# Nanobody design against a winged helix DNA-binding protein from Comamonadaceae

Target sequence: MTDSRDPAFRHLIASQINAASSALRRSQALRLRREFDLSEVEWRTILLIEFMQPVRLRDVAAESAADKAQISRIVTALVKRGLIVRQEYASDARSAFLSLSTSGKDLAARLSQLAAQYEAELRTELGQAGAELLLRTLAVVRDKAMHSALAEERLGATARR

Starting nanobody, numbered sequentially along the chain: QVQLVESGGGLVQAGGSLRLSCAASGRTYVINIMGWFRQAPGKEREIVGAINLVFDFRYYADSVRGRVTISRDYAQNTVYLQMNSLKPEDTAVYYCAAQSDSFSSGAFGVERFEYWGQGTQVTVSS

Structure prediction before any mutation:
Amino acid sequence: MTDSRDPAFRHLIASQINAASSALRRSQALRLRREFDLSEVEWRTILLIEFMQPVRLRDVAAESAADKAQISRIVTALVKRGLIVRQEYASDARSAFLSLSTSGKDLAARLSQLAAQYEAELRTELGQAGAELLLRTLAVVRDKAMHSALAEERLGATARR
Amino acid sequence: QVQLVESGGGLVQAGGSLRLSCAASGRTYVINIMGWFRQAPGKEREIVGAINLVFDFRYYADSVRGRVTISRDYAQNTVYLQMNSLKPEDTAVYYCAAQSDSFSSGAFGVERFEYWGQGTQVTVSS
Repeated sequence: MTDSRDPAFRHLIASQINAASSALRRSQALRLRREFDLSEVEWRTILLIEFMQPVRLRDVAAESAADKAQISRIVTALVKRGLIVRQEYASDARSAFLSLSTSGKDLAARLSQLAAQYEAELRTELGQAGAELLLRTLAVVRDKAMHSALAEERLGATARR
Repeated sequence: QVQLVESGGGLVQAGGSLRLSCAASGRTYVINIMGWFRQAPGKEREIVGAINLVFDFRYYADSVRGRVTISRDYAQNTVYLQMNSLKPEDTAVYYCAAQSDSFSSGAFGVERFEYWGQGTQVTVSS
């Protein structure tokens, strides 16, 4: 969905990557809302807990991109929806752990199936060789951008001294 | 088929640091999760940490939390385990492992990982 009236950057690699990422995120968000009544932060939180379980809320918040208060509210809501279970050990209430309920595990499996379906559709559109080339070149771009970000952080720290 | 090769093990003084590498080759695009395990003599193999390559989530076992970091090199299909403030009880053979299955279980049991490296020895002297 690139607007041809944006003449300065329509062919830049970074601009095209950003546009593609935005379109993918939007299409996925619309499907997840319609089919599962989940926001992006909610489904990412479910999958994060699936990955880390049994896990403390503070560790979910630390690994999440969303702010801690938002994560706490989301987890509380997901417990109320019966998707997450909070388990406390009798001797240490601070050791309360989060895990998926049976319904939460079923939902996580359906989310994984949807992700696999999206991947298969992309690979069909790109072809095997096209998908492999895209993944290799995206890895180069990510590594270059990460290296540049680290260099900028060092320069920023040096300038403040 | 996926092949995993660890490197970077060795002997280090307590309080020191070491960085392990796990290079993946073959059909690496099927790998969803990579993990670091360790096995001390006479002990069961245990999880140290893991990375979900699909969503970029990281997990660290309580025994090492705050002392280790998992990072990755996307172009080289390599993950790293940076270990700091090493203790004699960290002495073990460290294994890289990978799985291609869904995230349906949160447990990082050995049985859930289908690909394994040969292991690299880490020895921490006092």

All structures and outcomes here are computed predictions, with no affinity measurements behind them.

## Trial 1: I33Y and I51L

The pair I33Y, in the binder's CDR1, and I51L, in CDR2, is disfavored by the calculation. Tyr33 rests against the target's Phe51 as Ile33 did, and the binder's residue 51 only grazes that ring in either form.

The larger difference is that the nanobody settles in a new position. It gains contacts with the target's Glu132, Arg136 and Ala116, while CDR2 loses its hold on the target's Arg44 and its backbone hydrogen bond to Glu63. The bulkier tyrosine may force this move, though the two edits cannot be separated. The starting design remains the parent sequence.

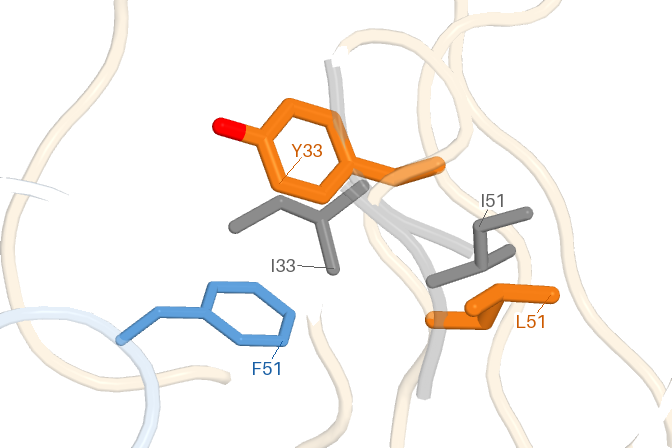
I33Y and I51L beside the target's Phe51, with old side chains in gray, new ones in orange and target residues in blue. Each close-up shows one of several predicted models, with close polar atoms joined by dashes; the description keeps to bonds found in a majority of the models.

## Trial 2: D56H and R58Y

The calculation disfavors D56H with R58Y, both in CDR2. The binder's residue 56 stays at the fringe of the target's Glu63. Arg58 lay against that glutamate and made a backbone hydrogen bond to it, whereas Tyr58 keeps only the packing. A positive charge beside an acidic residue also disappears.

In the framework, the binder's Arg65 loses a salt bridge to the target's Asp59, and Ala75 loses a backbone hydrogen bond to the target's Asp143. These polar losses could account for the result, and neither edit is kept.

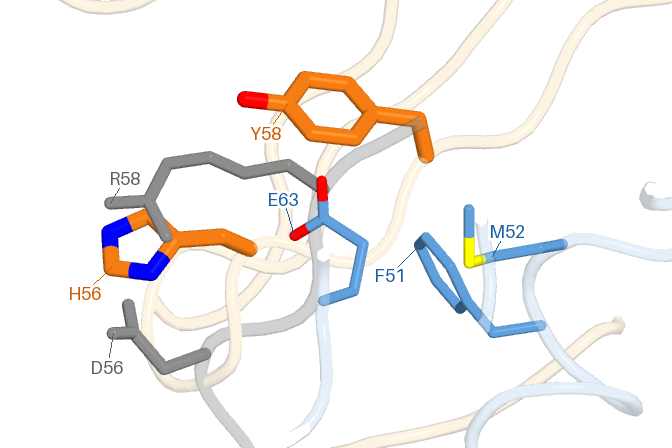
R58Y and D56H with the target's Phe51, Met52 and Glu63.

## Trial 3: F103K

F103K, in CDR3, is favored by the calculation. The binder's Phe103 leaned on the target's Glu50, while Lys103 finds no lasting partner. The nanobody repositions, and its Phe55 and Phe57 give up contacts with the target's Arg44, as does its Tyr74 with the target's Met146.

These losses do not explain an improvement. Possibly a phenyl ring is a poor neighbor for a carboxylate, and a flexible, water-loving lysine suits the spot better. F103K enters the parent sequence.

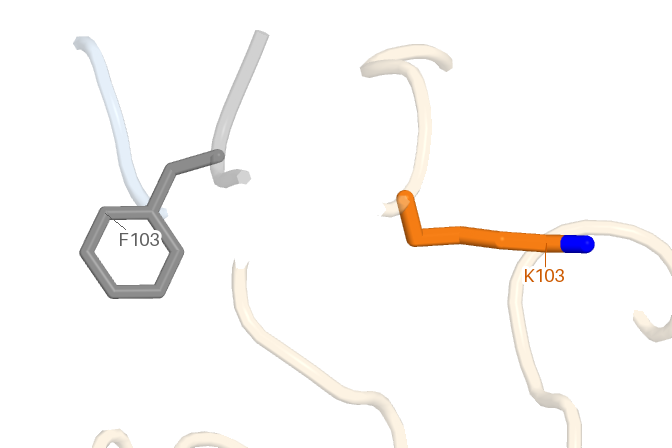
F103K, with the old binder laid onto the new pose and no target residue near enough to be drawn.

## Trial 4: R58L

On its own, the CDR2 edit R58L is disfavored. Leu58 retains the backbone hydrogen bond to the target's Glu63 and removes a close approach between the binder's arginine and the target's Arg142, which might have seemed helpful. However, the salt bridge from the binder's Arg65 to the target's Asp59 goes too.

Since the backbone bond survives, it cannot be all that matters here. Arginine's length and charge probably suit the neighborhood of Glu63 better than a hydrocarbon does, and Arg58 stays.

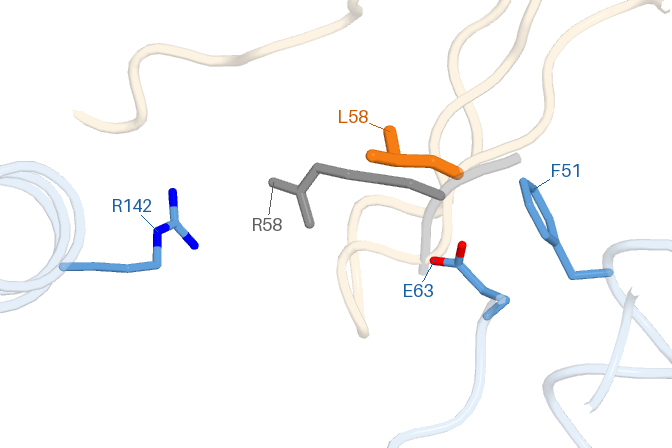
R58L with the target's Phe51, Glu63 and Arg142.

## Trial 5: I33V, D56F and R58T

Combining I33V in CDR1 with D56F and R58T in CDR2 is strongly disfavored. The binder's Val33 still meets the target's Phe51, but Phe56 loses even the light touch that aspartate had with the target's Glu63. Thr58 merely skims Phe51 and Glu63, without the backbone hydrogen bond.

This is consistent with the earlier replacements of Arg58, although the other edits may contribute to the size of the drop. The parent sequence is unchanged.

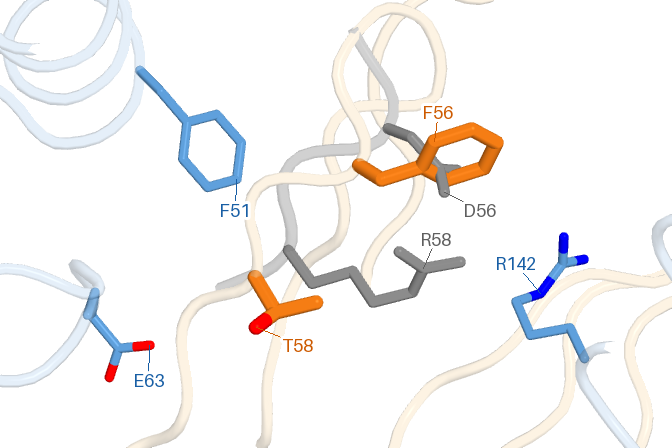
R58T and D56F with the target's Phe51, Glu63 and Arg142.

## Trial 6: F57W, S105G and F108Q

The calculation favors F57W in CDR2 together with S105G and F108Q in CDR3. The binder's Phe57 covered the target's Leu47, Leu48 and Phe51. Trp57 keeps these and extends to Arg44 and Glu63, as one might expect of a broad indole that can lie on both hydrophobic residues and the stems of charged ones.

Gly105 gives up serine's contact with the target's Gln53 and sits lightly by Glu50 and Phe51. Gln108 trades packing against Phe51 for hydrogen bonds to the backbone of the target's Met52 and Gln53, in keeping with a loop that exposes its polar groups.

As the nanobody adjusts, its Tyr29 reaches the target's Arg123 and its Phe55 meets Arg44, while the Arg65 salt bridge is lost. No edit can take sole credit, and all three are carried forward.

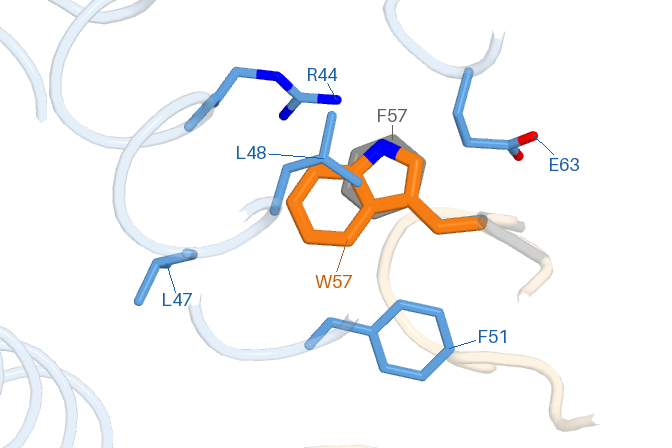
F57W with the target's Arg44, Leu47, Leu48, Phe51 and Glu63, the old binder laid onto the new pose.

## Trial 7: I33T and S104L

I33T in CDR1 plus S104L in CDR3 is disfavored. The smaller, more polar Thr33 has only a glancing contact with the target's Phe51, where isoleucine sat snugly. The binder's Ser104 hardly met the target's Glu50, while Leu104 reaches Leu47 and makes a backbone hydrogen bond to Ser112.

Meanwhile the framework's Tyr74 and Ala75 lose their backbone bonds to the target's Asp143. The new CDR3 contacts apparently do not repay the losses, and both edits are dropped.

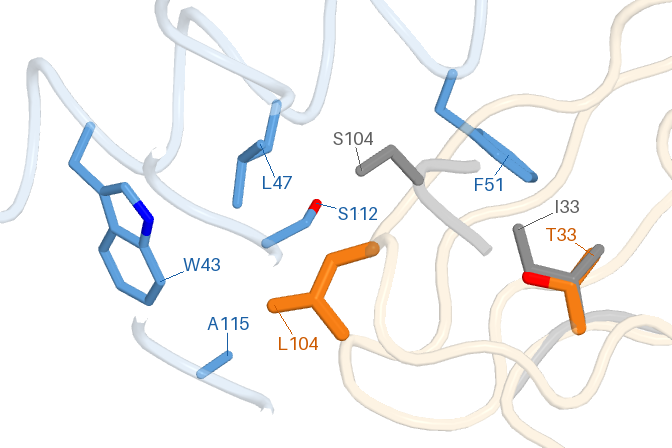
S104L and I33T with the target's Trp43, Leu47, Phe51, Ser112 and Ala115, the old binder laid onto the new pose.

## Trial 8: W57S and S104H

The calculation strongly disfavors W57S in CDR2 with S104H in CDR3. Of the target surface under the binder's Trp57, serine keeps only Glu63, letting go of Arg44, Leu47, Leu48 and Phe51. His104 offers little more than faint contact with the target's Glu50 and Ser112.

The nanobody moves, and its Phe55 comes away from the target's Trp43 and Leu47. New CDR1 contacts with the target's Glu132 and Arg136 resemble those in trial 1. Loss of the large ring is the likeliest cause, though it is not tested alone. The parent sequence stands.

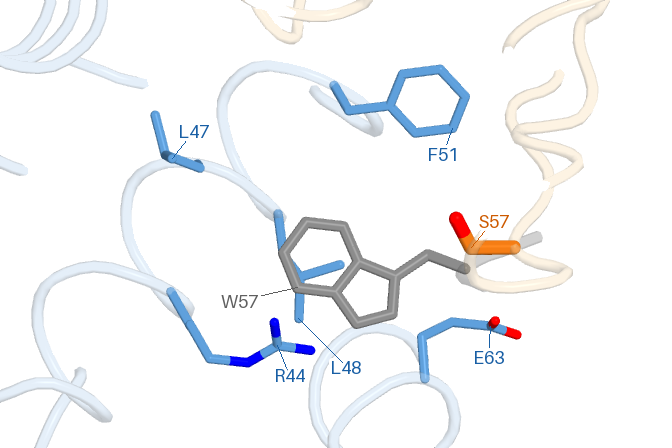
W57S with the target's Arg44, Leu47, Leu48, Phe51 and Glu63.

## Trial 9: S104L

Tried by itself, the CDR3 edit S104L is disfavored. This time the leucine only brushes the target's Glu50 and Ser112. The binder's Tyr29 switches from the target's Arg123 to Arg136, and its Tyr74 leaves the target's Ala139.

Extra bulk at 104 seems to disturb the fit elsewhere without finding a dependable pocket, which may also be part of the story in trial 7. Ser104 is retained.

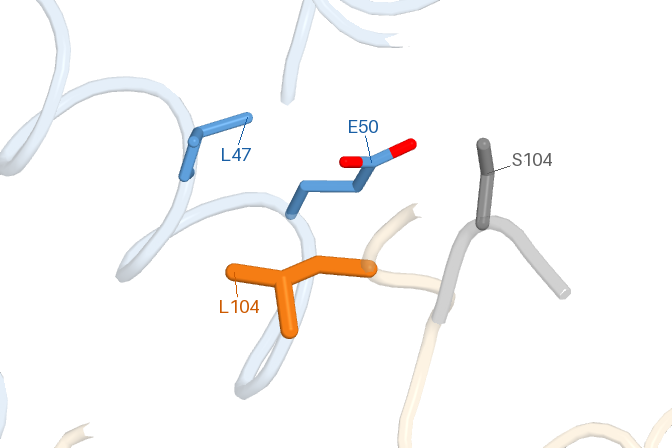
S104L with the target's Leu47 and Glu50, the old binder laid onto the new pose.

## Trial 10: R58L, D101L and S104L

R58L in CDR2, with D101L and S104L in CDR3, is disfavored by the calculation. The binder's Leu58 keeps the backbone bond to the target's Glu63. Leu101 just reaches the target's Ser112, where aspartate had no stable contact, and Leu104 now lies against the target's Glu50, Ala108 and Ala109.

The added contacts do not explain the decline. R58L and S104L have each been disfavored alone, so this trial says little about D101L. None of the three is adopted here.

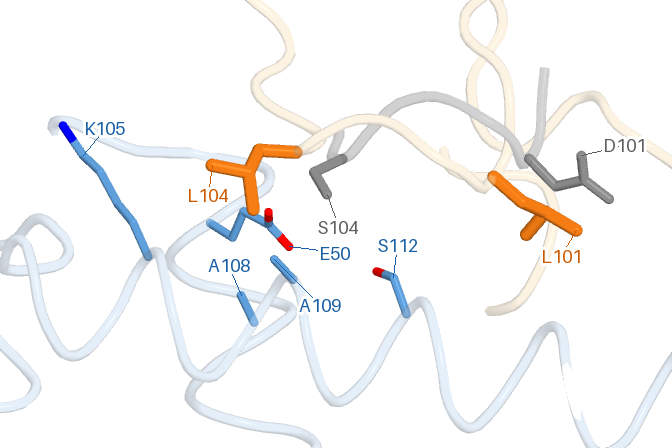
S104L and D101L with the target's Glu50, Lys105, Ala108, Ala109 and Ser112.

## Trial 11: W57K, Y59V and G105Y

W57K and Y59V in CDR2, joined by G105Y in CDR3, are heavily disfavored. The calculation cannot place this nanobody reliably, so there are no new contacts to interpret.

In the parent sequence, Trp57 spans the patch around the target's Leu47 and Phe51, Tyr59 covers Phe51 and Met52, and Gly105 lies near Glu50 and Phe51. Removing both rings plausibly dismantles the hydrophobic core, and a tyrosine at 105 may crowd it as well. The edits are discarded.

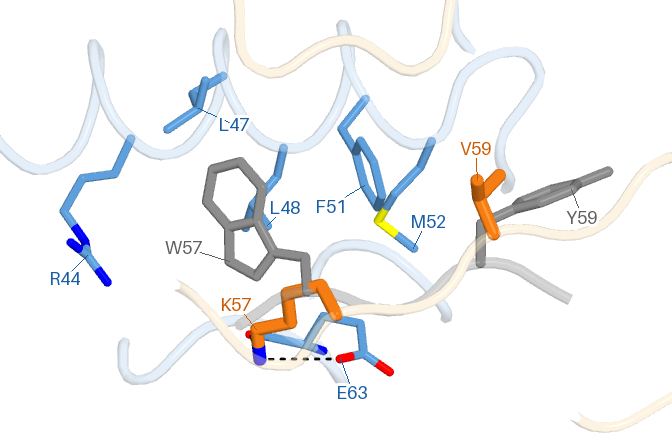
W57K and Y59V with the target's Arg44, Leu47, Leu48, Phe51, Met52 and Glu63.

## Trial 12: D101L and G109D

The CDR3 pair D101L and G109D is favored. Where the binder's Asp101 had no regular partner, Leu101 settles onto the target's Ala115 and Ala116. Small alanines leave an open, nonpolar stretch of helix that leucine can cover without burying a charge. Residue 109 stays clear of the target as either glycine or aspartate.

Elsewhere, the binder's Arg72 no longer approaches the like-charged Arg142 of the target, while Asp62 loses a salt bridge to the target's Arg56 and Tyr74 a backbone bond to its Asp143. Leu101 is the more visible explanation, but an indirect effect of Asp109 is possible. Both join the parent sequence.

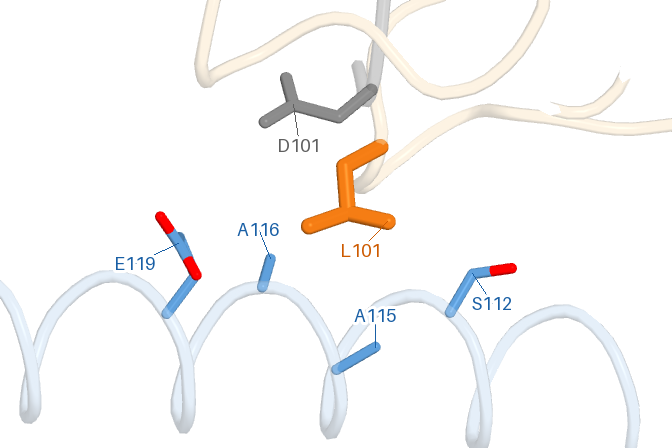
D101L with the target's Ser112, Ala115, Ala116 and Glu119.

## Trial 13: N52H

The calculation is essentially indifferent to N52H in CDR2. Histidine sits against the target's Phe51 just as the binder's asparagine did. The position appears to accept either medium-sized polar side chain, and the parent sequence keeps Asn52.

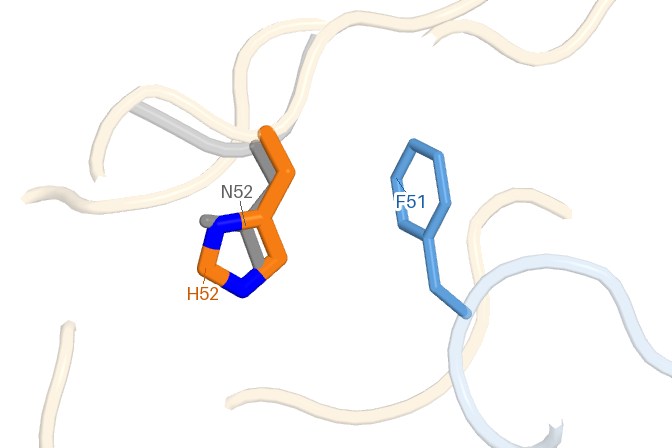
N52H beside the target's Phe51.

## Trial 14: G106S

G106S, in CDR3, is neither favored nor disfavored. The binder's Gly106 was loosely in touch with the target's Glu50 and Phe51. Ser106 forms a backbone-to-backbone hydrogen bond with Glu50 and bonds to the backbone of the target's Gln53, while the binder's Gln108 gains a bond to the target's Met52 backbone.

Such bonds may simply replace ones to water, which would explain why they bring no clear benefit. Gly106 stays.

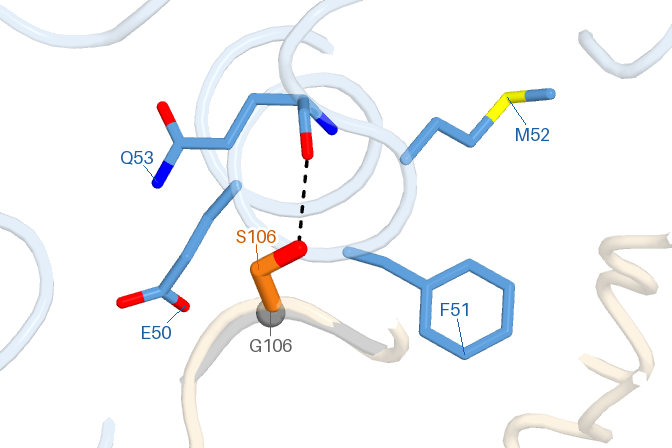
G106S with the target's Glu50, Phe51, Met52 and Gln53.

## Trial 15: F55L, G105A and G106V

F55L in CDR2, with G105A and G106V in CDR3, is strongly disfavored by the calculation. The binder's Phe55 nestled against the target's Trp43, Arg44 and Leu47, but Leu55 holds none of them. Ala105 and Val106 remain marginal contacts near the target's Glu50 and Phe51.

The binder's Ser104 and Gln108 gain hydrogen bonds, while its Leu101 slips off the target's Ala115. Losing the aromatic ring probably matters most, although replacing both glycines could also strain CDR3. These edits are not kept.

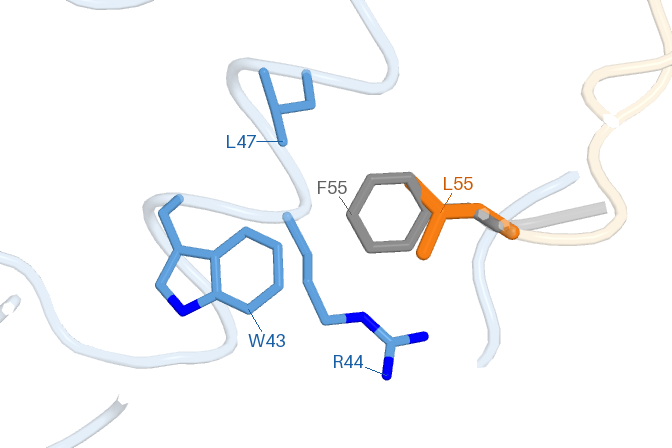
F55L with the target's Trp43, Arg44 and Leu47.

## The final design and what the target wants

The best design overall comes from trial 12 and carries F57W, D101L, F103K, S105G, F108Q and G109D. It is strongly favored over the start, with a confidently predicted interface.

Final sequence: QVQLVESGGGLVQAGGSLRLSCAASGRTYVINIMGWFRQAPGKEREIVGAINLVFDWRYYADSVRGRVTISRDYAQNTVYLQMNSLKPEDTAVYYCAAQSLSKSGGAQDVERFEYWGQGTQVTVSS

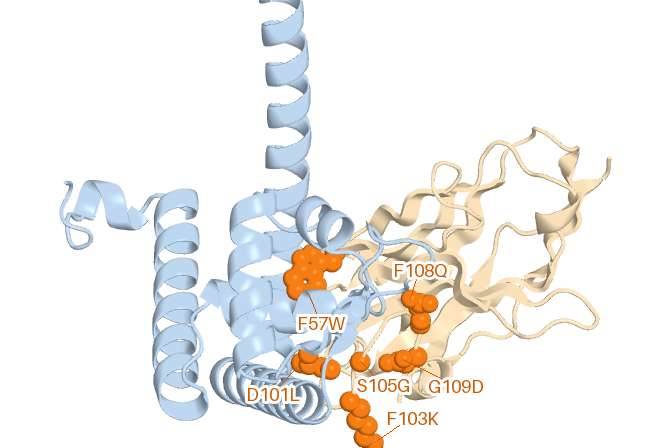
The whole final complex, with the target in pale blue, the binder in pale orange and side chains that differ from the start as orange spheres.

Above all, the predictions favor aromatic cover for the target's helical patch of Trp43, Arg44, Leu47, Leu48 and Phe51. The binder's Phe55, Trp57 and Tyr59 provide it, while Ile33, Ala50, Asn52 and Ala107 close in around Phe51. Histidine serves about as well at 52.

Around that core, the calculation prefers the binder's Arg58 beside the target's Glu63, and favors designs with Leu101 on the target's Ala115 and Ala116 and Gln108 bonding to its Gln53 backbone. A small, polar Ser104 bonds to the target's Ser112, and lysine is preferred to phenylalanine at 103. At the edges, the binder's Tyr29 and Tyr74 rest on the target's Arg123 and Arg142.

The predictions argue against replacing Arg58 or enlarging Ser104. They also discourage removing the rings at 55, 57 and 59 or changing Ile33, though that evidence comes only from combined edits. Extra hydrogen bonds or peripheral contacts are not enough by themselves to improve predicted binding.